Client: The target is a bacterial polyketide cyclase, or possibly one domain of it: MTWPALHITRSVDADVASVVAVAGDPARLPEWAAGVSSGIRLEGGRWLSDSPMGAIEIAFTGPRELGILDHDVTLPDGTVVRNPLRVLPNGGGSEVVFTLFRRPGATDVSFAEDAALVAEDLDRLAALVARG

The starting design is a 94-residue minibinder: SSIRQFMREAIKQLKPFVKELKRNAREARNKKELMAAMRRTARELGLTEAQAERIARFLERSHLEYLLRVLGAEGDPEMREFLERVQRYLAEPD

Here is the predicted structure of the unmutated complex.
Amino acid sequence: MTWPALHITRSVDADVASVVAVAGDPARLPEWAAGVSSGIRLEGGRWLSDSPMGAIEIAFTGPRELGILDHDVTLPDGTVVRNPLRVLPNGGGSEVVFTLFRRPGATDVSFAEDAALVAEDLDRLAALVARG
Amino acid sequence: SSIRQFMREAIKQLKPFVKELKRNAREARNKKELMAAMRRTARELGLTEAQAERIARFLERSHLEYLLRVLGAEGDPEMREFLERVQRYLAEPD
Repeated sequence: MTWPALHITRSVDADVASVVAVAGDPARLPEWAAGVSSGIRLEGGRWLSDSPMGAIEIAFTGPRELGILDHDVTLPDGTVVRNPLRVLPNGGGSEVVFTLFRRPGATDVSFAEDAALVAEDLDRLAALVARG
Repeated sequence: SSIRQFMREAIKQLKPFVKELKRNAREARNKKELMAAMRRTARELGLTEAQAERIARFLERSHLEYLLRVLGAEGDPEMREFLERVQRYLAEPD
């Protein structure tokens, strides 16, 4: 069984290595990822960000140098959420791709809101990297 | 329906806190008075001091536009002014 997928994409005027240097660095997530805007800290080898309900952990799970920025988010109750995130070559620049799956129980409204928030994050990432 | 779903549930808990805080902190003029209003708000809602501290850190450090969006207050100038004041006061040294 598969779920509908939405690939949220953003072309970036920077090469893959430049994008990965920012988007693959947990310490820099607060600069562009709104859900981590409260900050992030390294504690016991784990990257933690505060939420109103407790700390979440963010861990990259693949070879970031290859543009594979897939990451697990561990919620305070122990639930693990995987976010596929890729940085692909696109001519002289990059294409950033976040894959959002619509799981059973999601409403059209909540899914569209999630997609919009992701697109805004990617816009901030693109602006951040292009300046450098 | 991932991190955003978690944050949506967390925001449901945050909304009543911010509404009551806005009322309780109406006259707050500095960090000390704001923190007193936060503790009062936490007591009124049955929250622990640890929960109130997590909320305070979250409010202080989050991007203002993100807070306004998740609270459904993007077109609410009074809430914008209030959250700006909260962030300013929480950033003050103790």

Where does it sit?

Consultant: It covers target loops around S37 and P52, strand residues including V73 and L75, and a helix bearing D114 and D121. All structures and binding effects here are computed, not measured.

Client: Binder R4 touches target D114, L117 and V118 and forms a salt bridge with D121. Does R4D leave binding better or worse?

Consultant: Neither; predicted binding is about equal. D4 touches target L117 and hydrogen-bonds to the G35 backbone, perhaps offsetting repulsion from D121. The start remains the template, the best design so far, on which each trial builds.

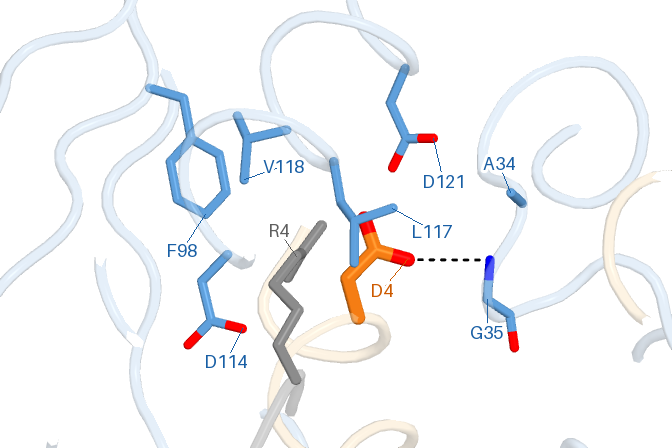
R4D near target G35, L117 and D121, with the old side chain gray, the new one orange and target residues blue. The close-ups each come from a single predicted structure, whose polar contacts are dashed; some don't hold up in repeat predictions, and the text doesn't count them.

Client: Binder S1 makes a backbone hydrogen bond to target D114, while binder R54 grazes the target's P52 loop. Would S1M with R54S be preferred?

Consultant: Yes, it is predicted to bind far better and becomes the template. M1 rests on target L75, S54 meets target M53, and binder S2 takes over bonding to D114. The smaller serine may let helix 3 settle closer, but neither mutation is tested alone.

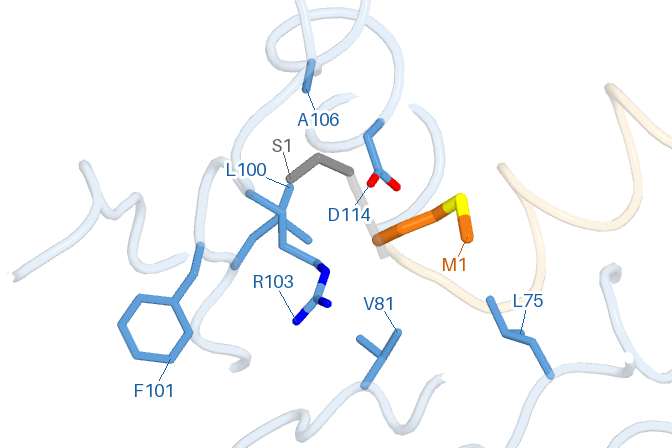
S1M with target L75, V81 and D114.

Client: Binder R61, in helix 3, pairs with target D50 beside the positive R41. Does R61E reduce affinity?

Consultant: Yes, predicted affinity falls. Glutamate loses the salt bridge and puts negative charge near target D50, which probably outweighs any relief near R41.

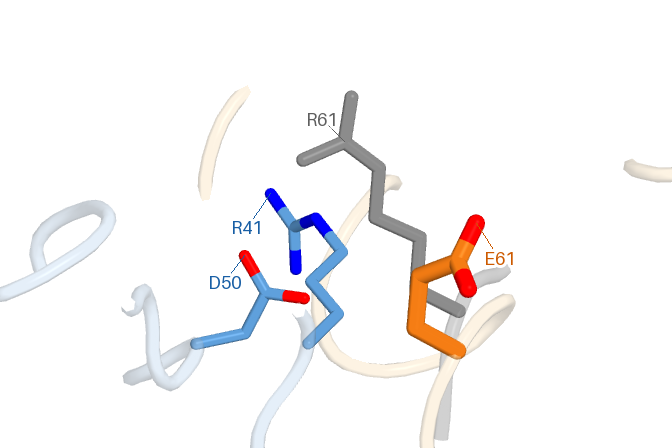
R61E with target R41 and D50.

Client: Binder Y66, in helix 4, lies against target S37 and S38. How does Y66A compare with the template?

Consultant: It is expected to bind worse. Alanine only brushes those serines, suggesting that the ring supplies useful coverage of this loop.

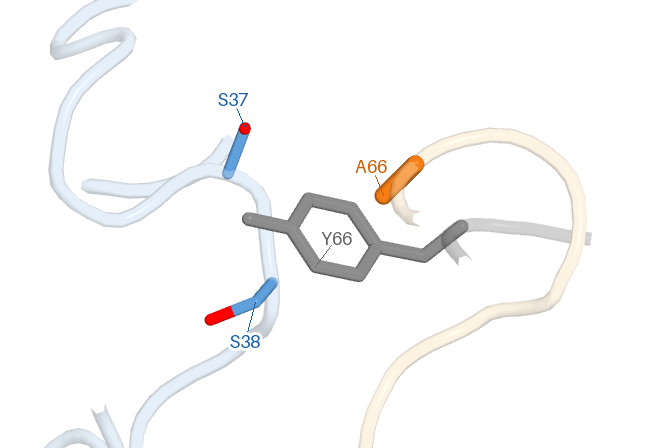
Y66A with target S37 and S38.

Client: Binder E92 sits in a loop without lasting target contact. Would E92Q loosen the hold?

Consultant: No, the modelled hold is about unchanged, and the template stays. Q92 also makes no lasting contact, so this charge probably matters little.

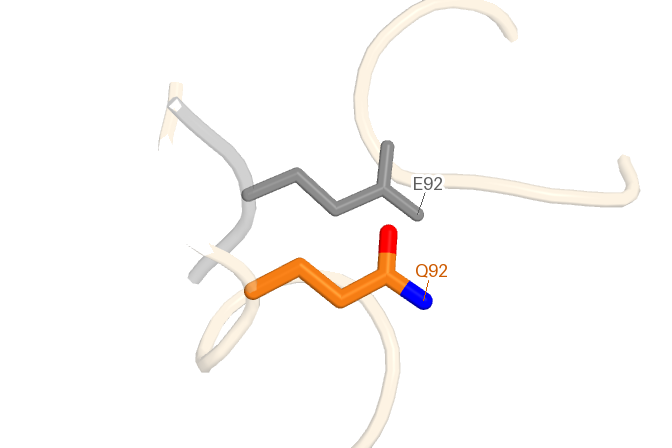
E92Q, with no target residue close enough to draw.

Client: Binder S54 touches target M53, and binder F58 covers target D50, S51 and P52. Is binding better with S54M and F58Y?

Consultant: No, it is predicted to be far worse. M54 meets target G54 instead, Y58 keeps the same partners, and binder I55 leaves target P52. Extra bulk may crowd this loop, though either mutation could be responsible.

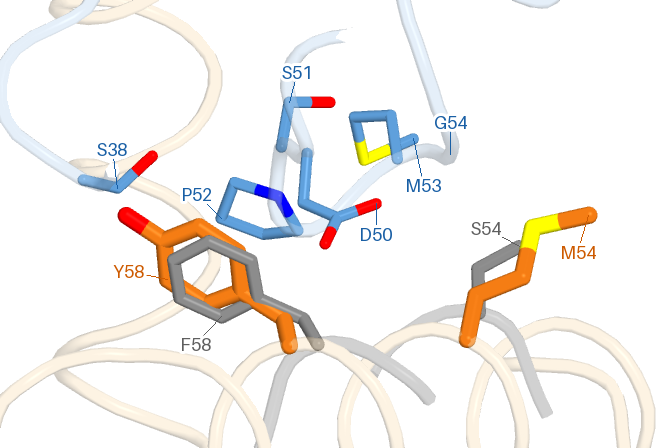
S54M and F58Y beside target D50 through G54.

Client: Binder H63, in the loop after helix 3, has no stable target contact in the template. Is H63P better or worse?

Consultant: Better, by prediction, and it is carried forward. P63 rests on target S38, although binder M1 leaves target L75. Proline restricts the backbone and may hold the loop in a suitable shape.

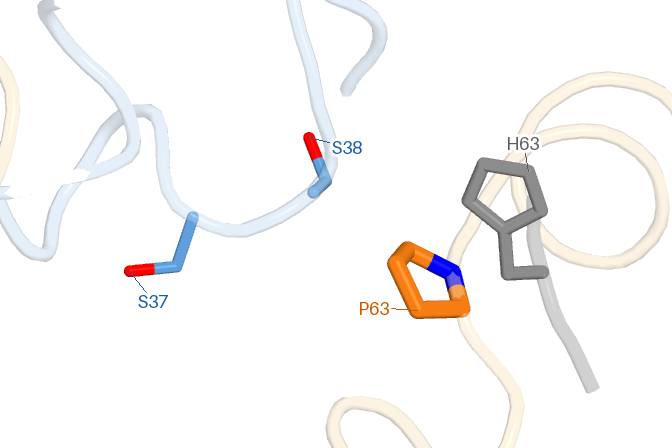
H63P with target S37 and S38.

Client: Binder R4 now touches target A34, G35 and L117 and pairs with E120 and D121. Binder R57 has no persistent partner. Would R4Y with R57N be preferred?

Consultant: Yes, computed binding improves, making this the template. Y4 lies along target D114, L117, V118 and D121, hydrogen-bonding to D121. N57 grazes target D50, and binder Q5 gains a hydrogen bond to target D114. Tyrosine plausibly suits this partly hydrophobic, partly acidic helix, but the credit belongs to the pair.

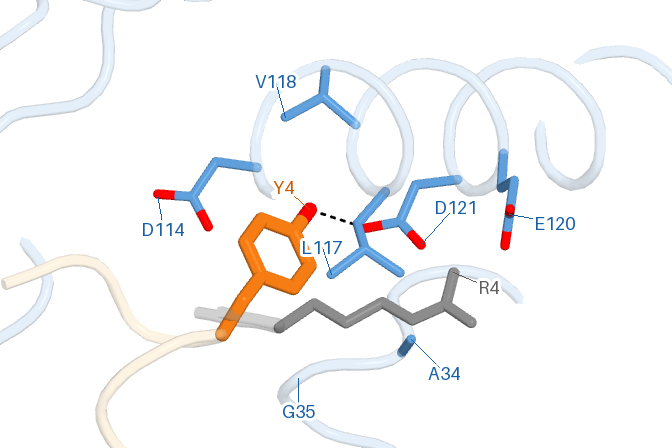
R4Y with target D114, L117, V118 and D121.

Client: Does Q5L, replacing that helix 1 partner of target D114, reduce affinity?

Consultant: Yes, the prediction is weaker binding. Leucine touches target D114 and L117, but its side chain cannot hydrogen-bond, and binder Y4 loses its bond to target D121. The added packing apparently fails to repay those losses.

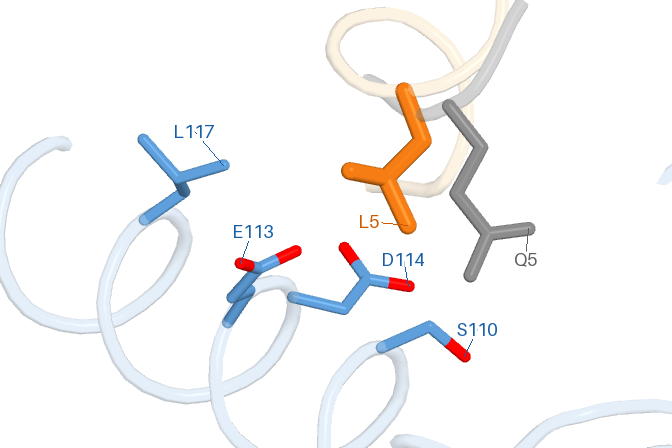
Q5L with target D114 and L117.

Client: Binder Y66 still covers target S37 and S38. How does Y66R compare?

Consultant: Its predicted binding is far worse. Arginine keeps only S37, and binder F58 loses target D50. Together with the alanine result, this suggests that the loop favors a broad ring over a small or flexible, charged side chain.

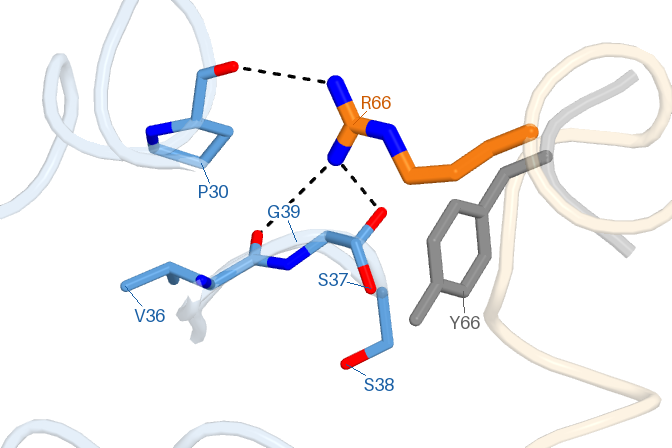
Y66R with target S37 and S38.

Client: Binder Q5 bonds to target D114, and binder L14 touches target P52. Would Q5N with L14Q loosen the hold?

Consultant: Yes, the modelled hold loosens greatly. The shorter N5 scarcely reaches target S110 and D114, while Q14 still touches P52. Both the lost bond and a polar amide against proline could contribute.

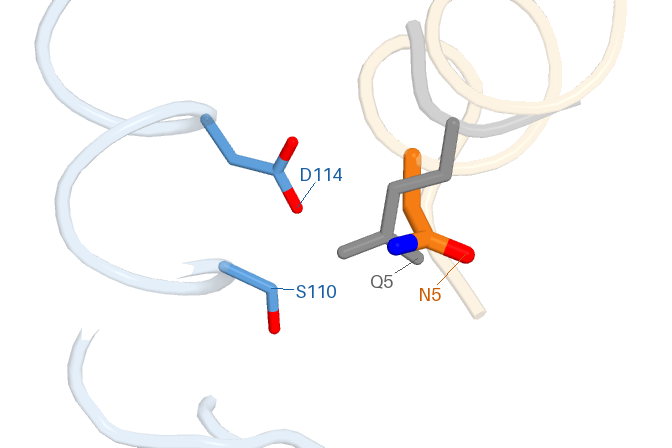
Q5N with target S110 and D114.

Client: Binder F6, in helix 1, nestles among target S51, M53, I56, L75 and P76. Does F6N bind better?

Consultant: No, far worse in the prediction. N6 keeps only L75, the binder shifts position, and its S2 and Q5 lose their bonds to target D114. A small polar side chain probably cannot anchor this largely hydrophobic patch.

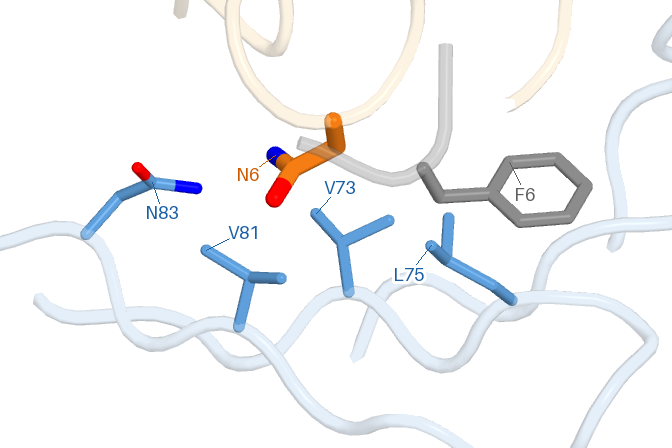
F6N near target V73, L75 and V81, with the old binder laid onto the new pose.

Client: Binder loop residue S62 touches target S38. Does S62Y leave binding better or worse?

Consultant: Predicted binding is much worse. Y62 meets target S37 instead, binder F58 loses target D50, and binder Q5 loses its bond to target D114. The large ring may force the interface to rearrange.

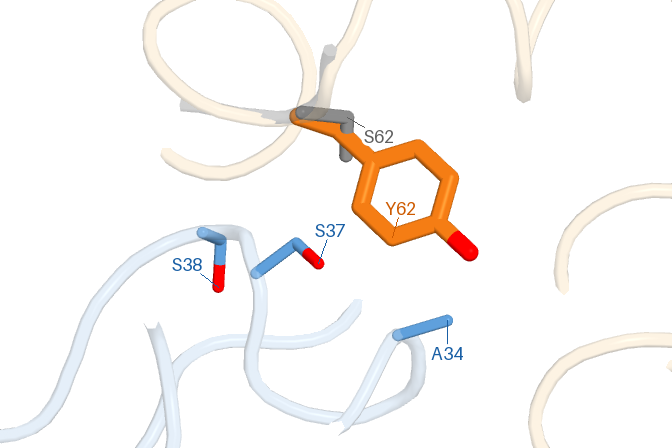
S62Y near target A34, S37 and S38, with the old binder laid onto the new pose.

Client: Binder P63 also rests on target S38. Would P63Q be preferred?

Consultant: No, the template is expected to bind better. Glutamine, like histidine before it, finds no stable contact, supporting the idea that proline's shape or rigidity helps.

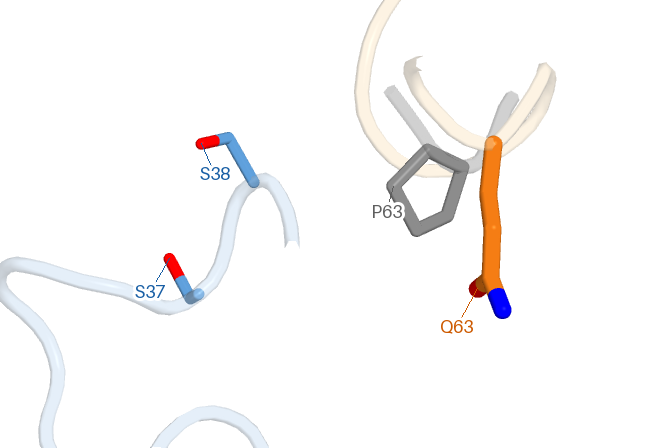
P63Q with target S37 and S38.

Client: Binder Q13 skims target M53, and binder N57 skims target D50. Does Q13M with N57Y reduce affinity?

Consultant: Yes, predicted affinity drops sharply. M13 lies against target P52 and M53, and Y57 against target R41 and D50, while binder R61 stops packing against R41. These contacts do not readily explain the drop, and the mutations' effects cannot be separated.

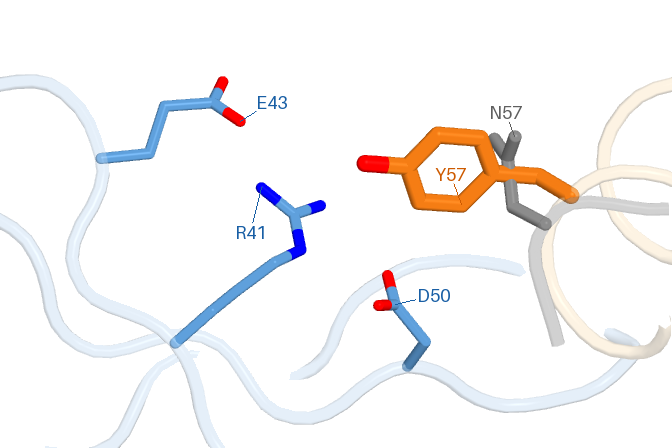
N57Y with target R41, E43 and D50.

Client: Binder P16, in helix 1, has no regular target contact. How does P16A with N57R, replacing that light touch on target D50, compare?

Consultant: It is computed to bind far worse. Neither new residue holds a target contact, while binder I3 loses target G35 and binder R61 loses packing on target R41. Removing proline might reshape the helix, or arginine might be unwelcome, but the cause is unclear.

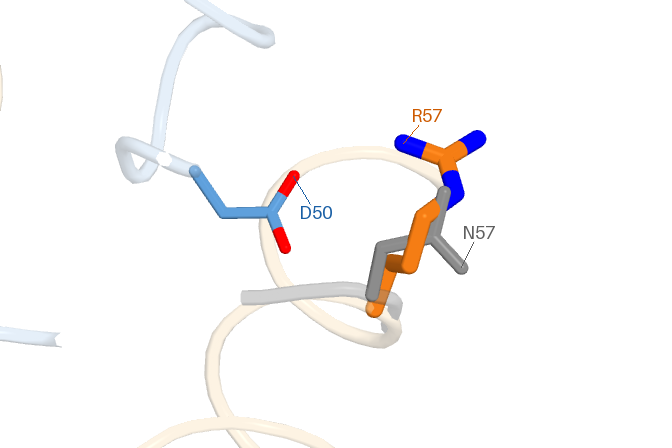
N57R with target D50.

Client: Binder S2 hydrogen-bonds to target D114, and binder M7 touches target S51. Would S2H with M7Y loosen the hold?

Consultant: Yes, the predicted hold is much looser. H2 trades D114 for target L100. Y7 touches target G35, S51 and I56 and bonds to the G35 backbone, while binder I3 loses G35. The missing serine bond or crowding by tyrosine may outweigh the gains.

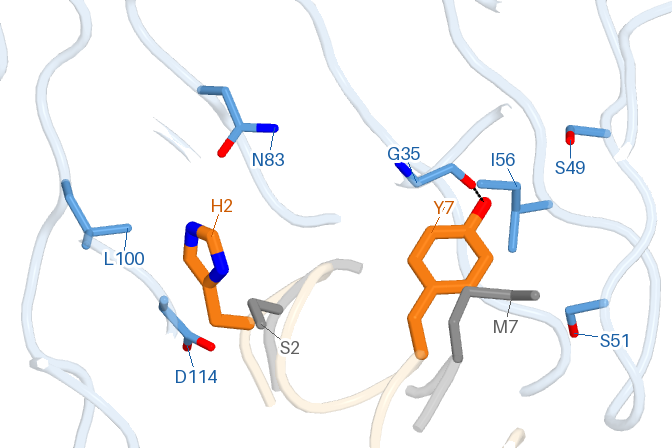
S2H and M7Y with target G35, S51, I56, L100 and D114.

Client: Which design ranks best overall?

Consultant: The one carrying S1M, R4Y, R54S, R57N and H63P. Its interface is confidently modelled, and it is predicted to bind far better than the start: MSIYQFMREAIKQLKPFVKELKRNAREARNKKELMAAMRRTARELGLTEAQAESIANFLERSPLEYLLRVLGAEGDPEMREFLERVQRYLAEPD

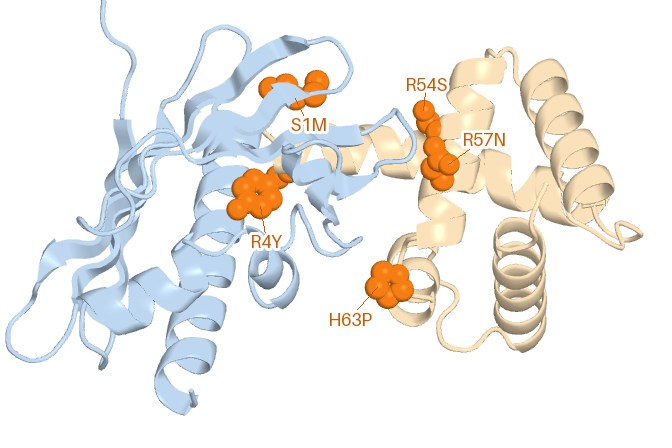
The final complex, with the target pale blue, the binder pale orange and side chains that differ from the start as orange spheres.

Client: What does this target want from a binder?

Consultant: The predictions favor a hydrophobic center, with binder I3 and F6 against the target patch around I56, and binder L14 and F58 against target P52. Along the target's acidic helix, they favor neutral hydrogen-bond donors: binder S2, Y4 and Q5. Target D50 suits a positive partner at binder 61, while target S37 and S38 suit a small residue at binder 62, proline at 63 and tyrosine at 66.

They argue against a small polar residue at binder 6, leucine at 5, negative charge at 61, bulk at 62 and losing the ring at 66. Compact residues at 54 and 57 also look preferable, though that evidence comes only from paired mutations.